Minibinder design against a Methanobacterium PBS lyase HEAT domain protein

The target was a PBS lyase HEAT domain protein repeat-containing protein from Methanobacterium.

Target sequence: MEMDEKDVAGLIENLNDPDWDVRNYIADILVKIGEPAINPLIKALKNDDLDIRMEAARVLGRIGNKKALTPLIGALKDEDVNFRKQAASAINKIIDKGTVPK

Starting binder sequence: SSDEKFEELIKRLDRLFGEAADLLIDLIEAIEEGDKEEVKELSEEYEKALEEAEKVLEEAEKVNEENGEEKEKRKEVLESYKIIFEVLKRMIKR

The predicted pose of the binder on its target:
Amino acid sequence: MEMDEKDVAGLIENLNDPDWDVRNYIADILVKIGEPAINPLIKALKNDDLDIRMEAARVLGRIGNKKALTPLIGALKDEDVNFRKQAASAINKIIDKGTVPK
Amino acid sequence: SSDEKFEELIKRLDRLFGEAADLLIDLIEAIEEGDKEEVKELSEEYEKALEEAEKVLEEAEKVNEENGEEKEKRKEVLESYKIIFEVLKRMIKR
Repeated sequence: MEMDEKDVAGLIENLNDPDWDVRNYIADILVKIGEPAINPLIKALKNDDLDIRMEAARVLGRIGNKKALTPLIGALKDEDVNFRKQAASAINKIIDKGTVPK
Repeated sequence: SSDEKFEELIKRLDRLFGEAADLLIDLIEAIEEGDKEEVKELSEEYEKALEEAEKVLEEAEKVNEENGEEKEKRKEVLESYKIIFEVLKRMIKR
């Protein structure tokens, strides 16, 4: 069953759930959704909630789509050092998936 | 003091990384538009910003080794900047 951006946004709003298993389960769903989740996740990189920003960056890195590169580079300017690290890690994962030129 | 010096170096690093991020975004756009002259100019500016950031990182590490009080906390902060620096360096090759 295909999910639209409103359904994805609802999942993203719960990426700050206090239960680690719930957060991880939601993240796994977003990764499986793939492309349709990318734009909502990019918007989530600017969320007021640090936990949501962190998880959005992590999921975008796991999806591995180059569309997220510029927004993640912008996230490197965030004041929170842990979010900057997560954004950098996500960028690395995207580069790794896209750098298999031989 | 070494605490004040360290904070000054971190402020410089933040400024340099912000400049590098902005240049990288402009560089990606210039590449997509096929503006080869702008790509060259932005690439040179980007490399220069990263070279300066590397020197500031090295200086901050030396200052941190002289201070034992918050050494481990500051080492963790410096490690985060090193990770970001290495990612920015990898982007040059693309």

Every structure and every effect on binding described here was predicted by computer, and none was measured.

The first step changed the binder with Y81F and V87Y, and computed binding went down sharply. In the parent, the best design so far, both sat on helix 3: Y81 hydrogen-bonded to and lay against target R84, and V87 rested on target A88 and I91. The variant could not be placed reliably on the target. Phenylalanine lacks tyrosine's hydroxyl, and a ring at 87 may have been too bulky.

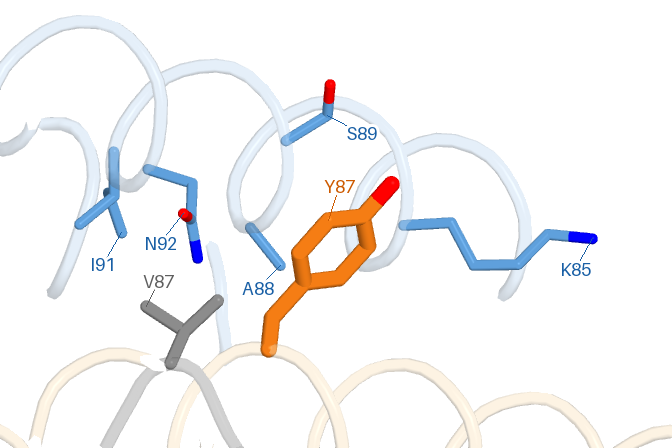
V87Y beside target K85, A88, S89, I91 and N92, with the old side chain gray, the new one orange and target residues blue. Only one of the repeated predictions is pictured each time, with dashes for its possible hydrogen bonds; the text counts only contacts that most of the models share.

With I28Q and V87K, predicted binding was much weaker. Binder I28, on helix 1, had only grazed target T70 and I73. No dependable complex emerged, but lysine at 87 would have brought a charge to the nonpolar target A88 and I91, a plausible cost.

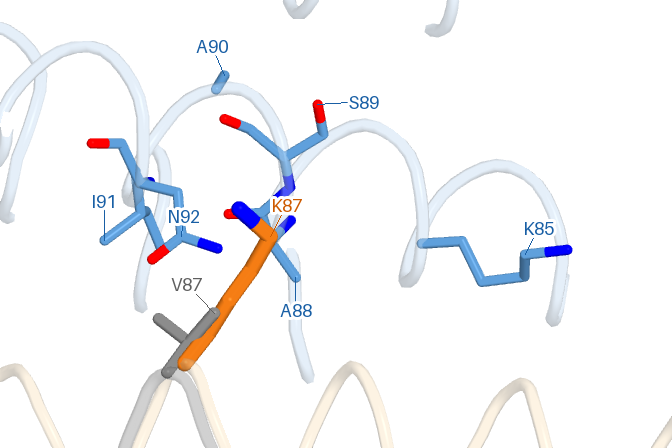
V87K, laid onto the parent's pose, near target A88, I91 and N92.

The variant carrying D22W and S80L was predicted to bind far more weakly. Binder D22, on helix 1, had formed a salt bridge with target K77, and S80, on helix 3, had touched target K85. The new binding mode was uncertain, though tryptophan could not have kept the bridge and leucine offered nothing to the lysine's charge.

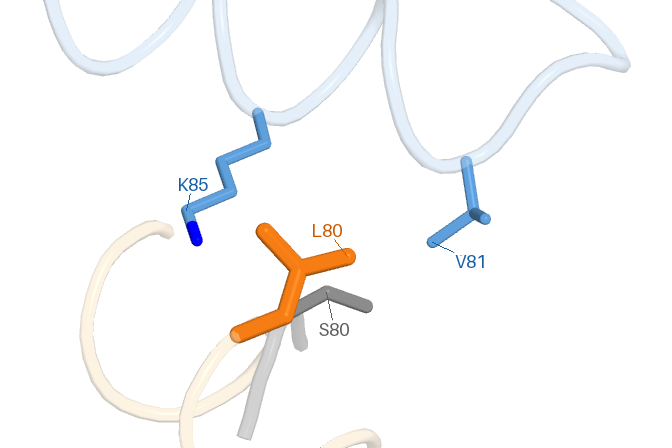
S80L with target V81 and K85.

Next came D14N and I28N, and computed binding went down. These helix 1 residues had been marginal, with D14 just reaching target R84 and I28 skimming target T70 and I73. The model gave no trustworthy arrangement, and such faint contacts explained little, although removing an acid near an arginine may have mattered.

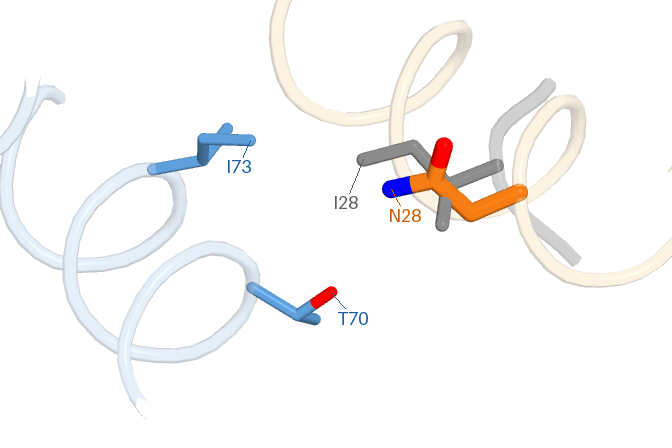
I28N with target T70 and I73.

I28V and Y81L together made predicted binding weaker. Valine shortened a binder side chain already at the limit of its reach, while leucine could not supply Y81's hydrogen bond to target R84. With the variant's position unresolved, neither loss could be singled out.

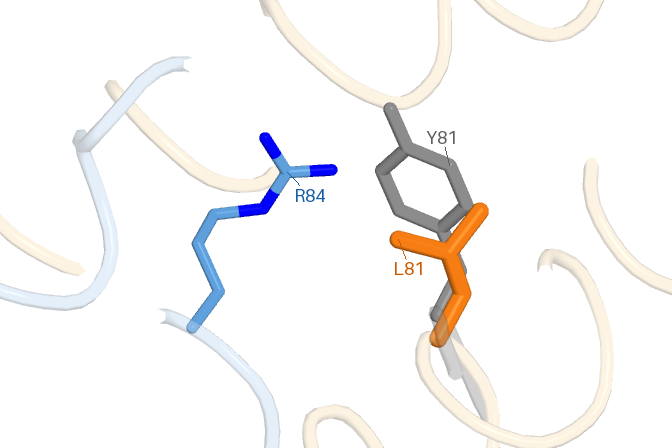
Y81L with target R84.

After D14E and R90Q, computed binding fell steeply. Binder R90, late in helix 3, had done three jobs: a hydrogen bond to target N92, nonpolar contact with target I95 and a salt bridge with target D96. No convincing complex was found. The shorter, neutral glutamine seemed a likelier cause than lengthening the peripheral acid at 14.

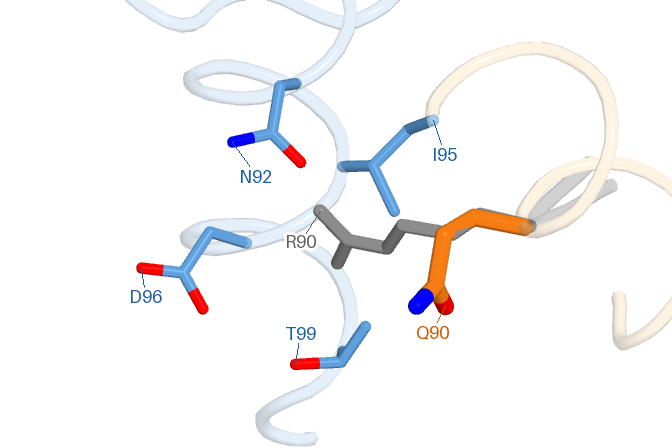
R90Q with target N92, I95, D96 and T99.

A step combining I28M, I84Q and R90H gave weaker predicted binding. Binder I84, on helix 3, had leaned on target R84, while I28 had contributed little. The new contacts could not be established, but histidine is short and mostly uncharged, so it probably could not replace R90's bridge to target D96.

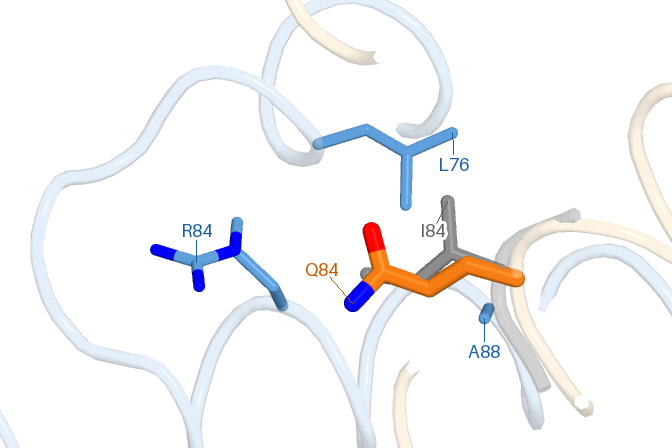
I84Q with target L76, R84 and A88.

With L88Q and R90Q, the binder was predicted to bind much more weakly and had no well-defined place on the target. Binder L88 had hardly touched target L76, though a polar replacement might have disturbed the binder's own helix packing. Position 90 again lost the charge that paired with target D96.

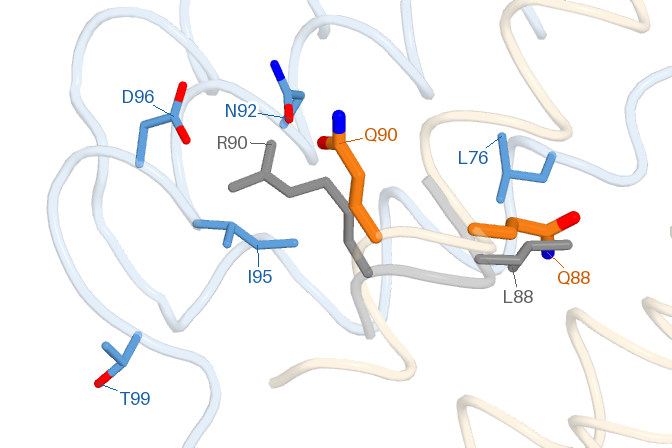
R90Q and L88Q with target L76, N92, I95 and D96.

A21G, R90N and R94M sent computed binding far down. Binder A21, on helix 1, had rested against target K77, and R94, at the chain's end, had sat near the like charge of target K66. The complex was too uncertain to interpret. Any relief of that repulsion was presumably outweighed by losing R90's contacts or by placing a flexible glycine in a helix.

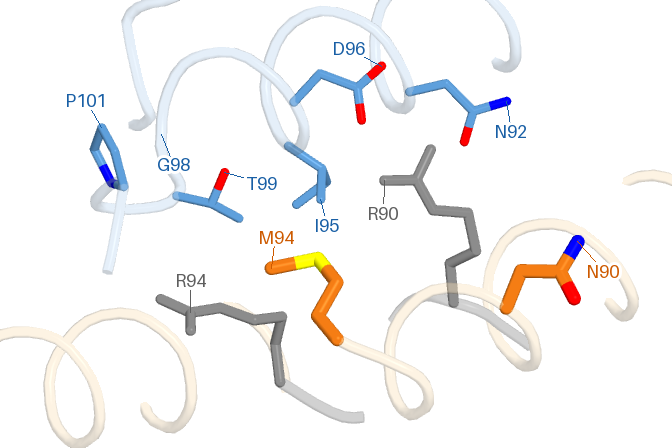
R90N and R94M with target N92, I95, D96 and T99.

Predicted binding was much weaker with D14E, S80F and V87S, and no reliable placement was obtained. The binder's acid near target R84 grew longer, a large ring replaced the serine beside target K85, and a small polar residue replaced the valine on target A88 and I91. Either helix 3 change could have spoiled the fit.

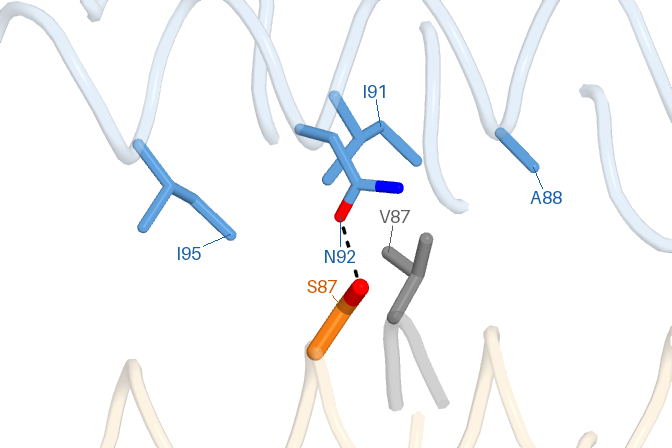
V87S with target A88, I91, N92 and I95.

L88E, R90I and M91F produced a large drop in computed binding. Binder M91 had lain against target I95, next to R90. The variant did not settle credibly on the target. Isoleucine could form neither of R90's polar links, while the rigid ring at 91 and the charge in place of L88 may have added strain.

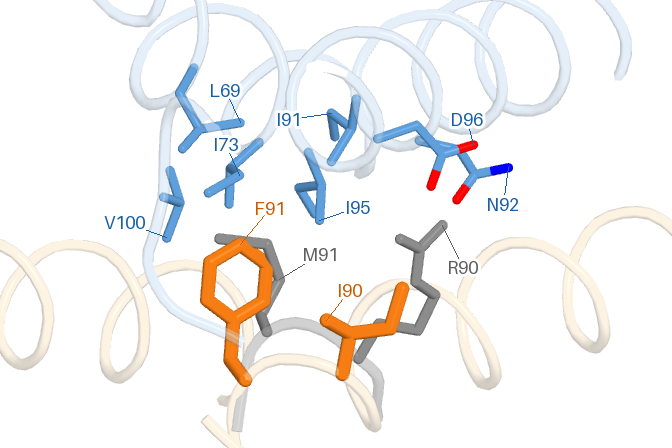
R90I and M91F with target I73, I91, N92, I95 and D96.

The pair I25V and I28V was predicted to bind more weakly. Binder I25 had been helix 1's main contact with target T70 and also met target I73, with I28 at the fringe of that patch. The resulting geometry was unclear, but trimming a carbon from each probably left the patch less well covered.

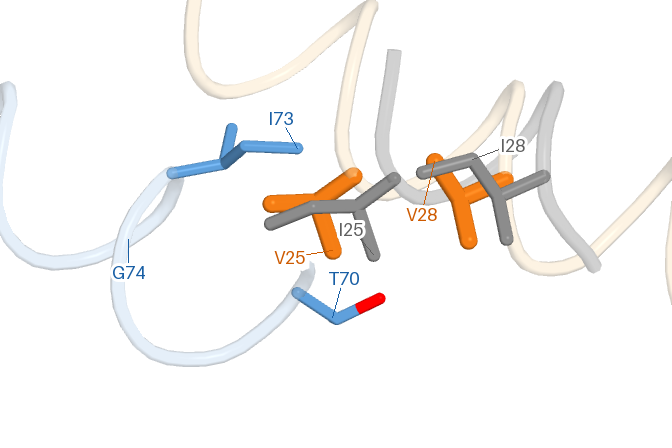
I25V and I28V with target T70, I73 and G74.

With G18A and S80D, computed binding went up. On helix 1, G18 had scarcely reached target K77, whereas A18 sat against it, and alanine also favors a helix. D80 kept serine's contact with target K85 and added a salt bridge. Both were plausible gains, although binder Y81 no longer lay against target R84. This variant became the parent.

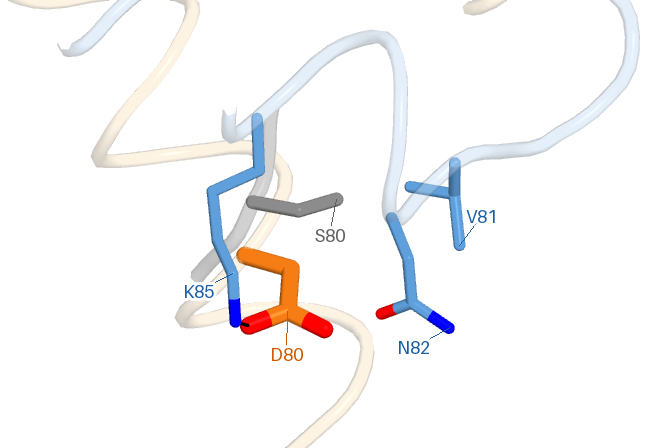
S80D with target V81, N82 and K85.

On that parent, D14E and A21M made predicted binding much weaker. Binder D14 by now formed a salt bridge with target R84, and A21 still sat against target K77. The variant had no dependable binding mode. A longer acid may have misaligned the bridge, and methionine may not have fitted where a methyl group had.

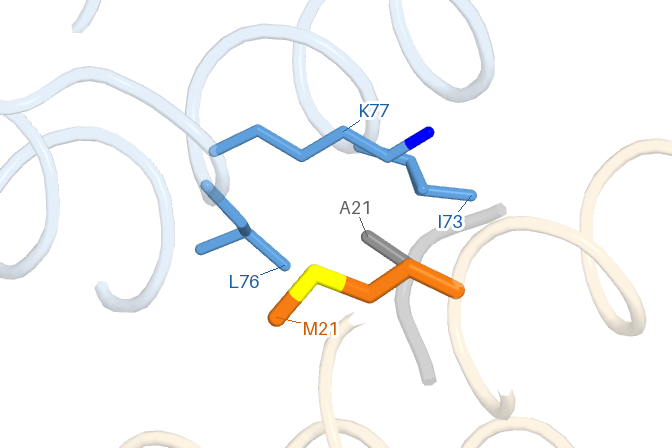
A21M with target I73, L76 and K77.

Computed binding went down with M91Q and R94Q. Binder M91 had rested on target I95, but Q91 only brushed target I91 and I95, and neighboring binder R90 also lost its hold on I95. Position 94 had no lasting contact before or after, so the loss of nonpolar cover at 91 was the likelier explanation.

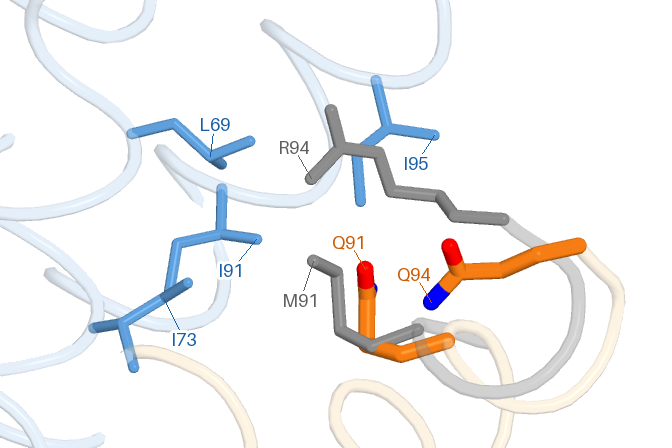
M91Q and R94Q with target L69, I73, I91 and I95.

G68D and R90K gave a binder that was predicted to bind more weakly. Position 68, on helix 3, made no consistent target contact in either form. K90 kept the hydrogen bond to target N92 and the salt bridge with target D96 but lost arginine's contact with target I95. This suggested that charge alone was not enough, though an indirect effect of G68D remained possible.

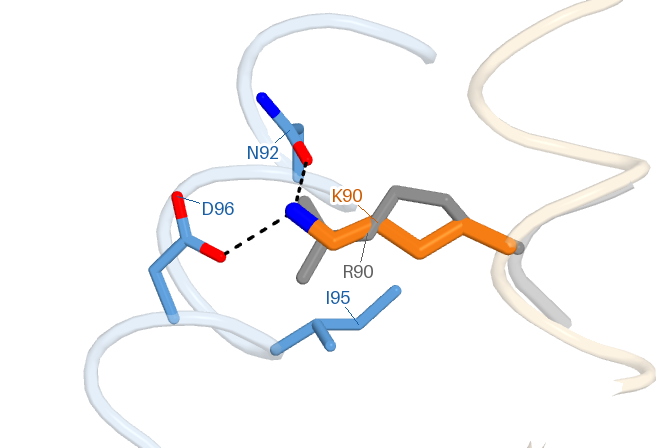
R90K with target N92, I95 and D96.

Predicted binding was stronger with E29K and I83F. Binder position 29, on helix 1, did not engage the target before or after. On helix 3, I83 had touched only target K85, whereas F83 spread across target K85, A88 and S89. The ring's broader footprint probably drove the gain, and both changes passed into the parent.

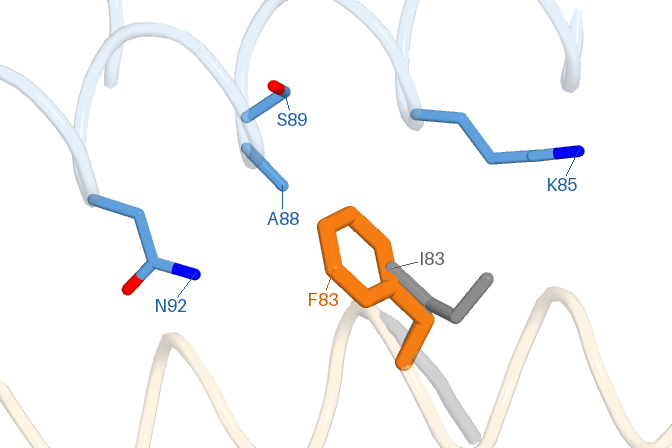
I83F with target K85, A88, S89 and N92.

With S43R, I84T and R94N, computed binding went up. Binder position 43, on helix 2, stayed out of contact, and position 94 traded faint touches on target L69 and I95 for faint ones on I95 and T99. I84 had lain against target R84 and K85, while the smaller T84 met target A88, and binder F83 exchanged target K85 for N92. Helix 3 may have seated better, but the contacts did not clearly explain the gain. All three changes were kept.

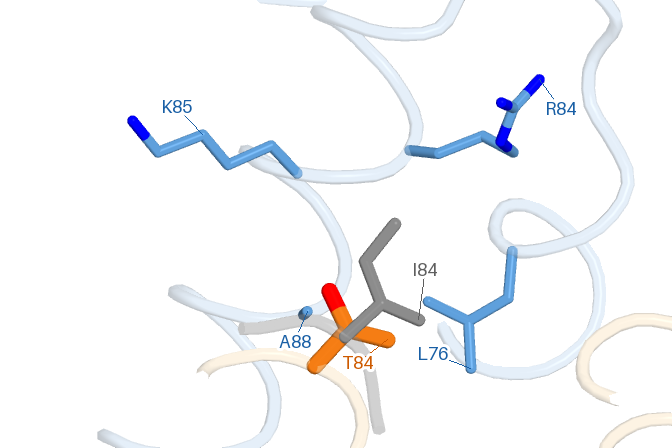
I84T with target L76, R84, K85 and A88.

That variant was the best overall. It carried G18A, E29K, S43R, S80D, I83F, I84T and R94N, had a confidently modelled interface, and was predicted to bind much more tightly than the starting design.

Final binder sequence: SSDEKFEELIKRLDRLFAEAADLLIDLIKAIEEGDKEEVKELREEYEKALEEAEKVLEEAEKVNEENGEEKEKRKEVLEDYKFTFEVLKRMIKN

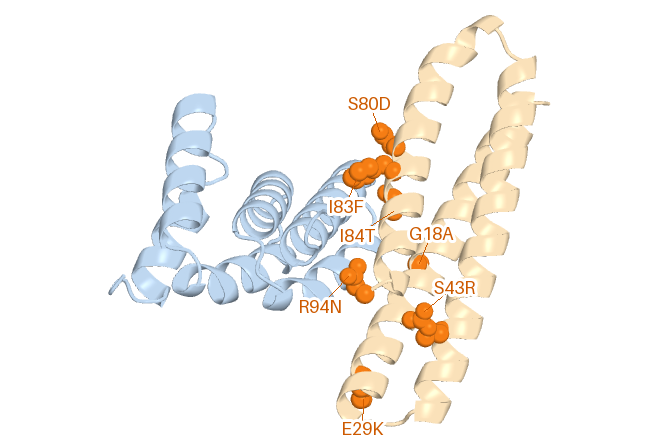
The final complex, with the target pale blue, the binder pale orange and side chains that differ from the start as orange spheres.

Against this target, the predictions favored two binder helices that matched the exposed charges and covered the nonpolar surface between them. On helix 1, that meant aspartates at 14 and 22 for target R84 and K77, alanines at 18 and 21 against target K77, and L24 and I25 on target I73, with I25 also reaching target T70. On helix 3, it meant D80 for target K85, Y81 hydrogen-bonding to target R84, an aromatic ring at 83 over target A88, S89 and N92, and a compact threonine at 84. Nonpolar V87 and M91 covered target I91 and I95, and R90 engaged target N92, I95 and D96 at once.

The predictions disfavored every variant that replaced binder R90, even with lysine, as well as those with bulky nonpolar residues at 80, a large, charged or polar residue at 87, or substitutions at 14, 21, 22, 25, 28, 81, 88 or 91. Because changes were always made in groups, these preferences were inferences about single positions, best supported where the modelled contacts changed along with the outcome.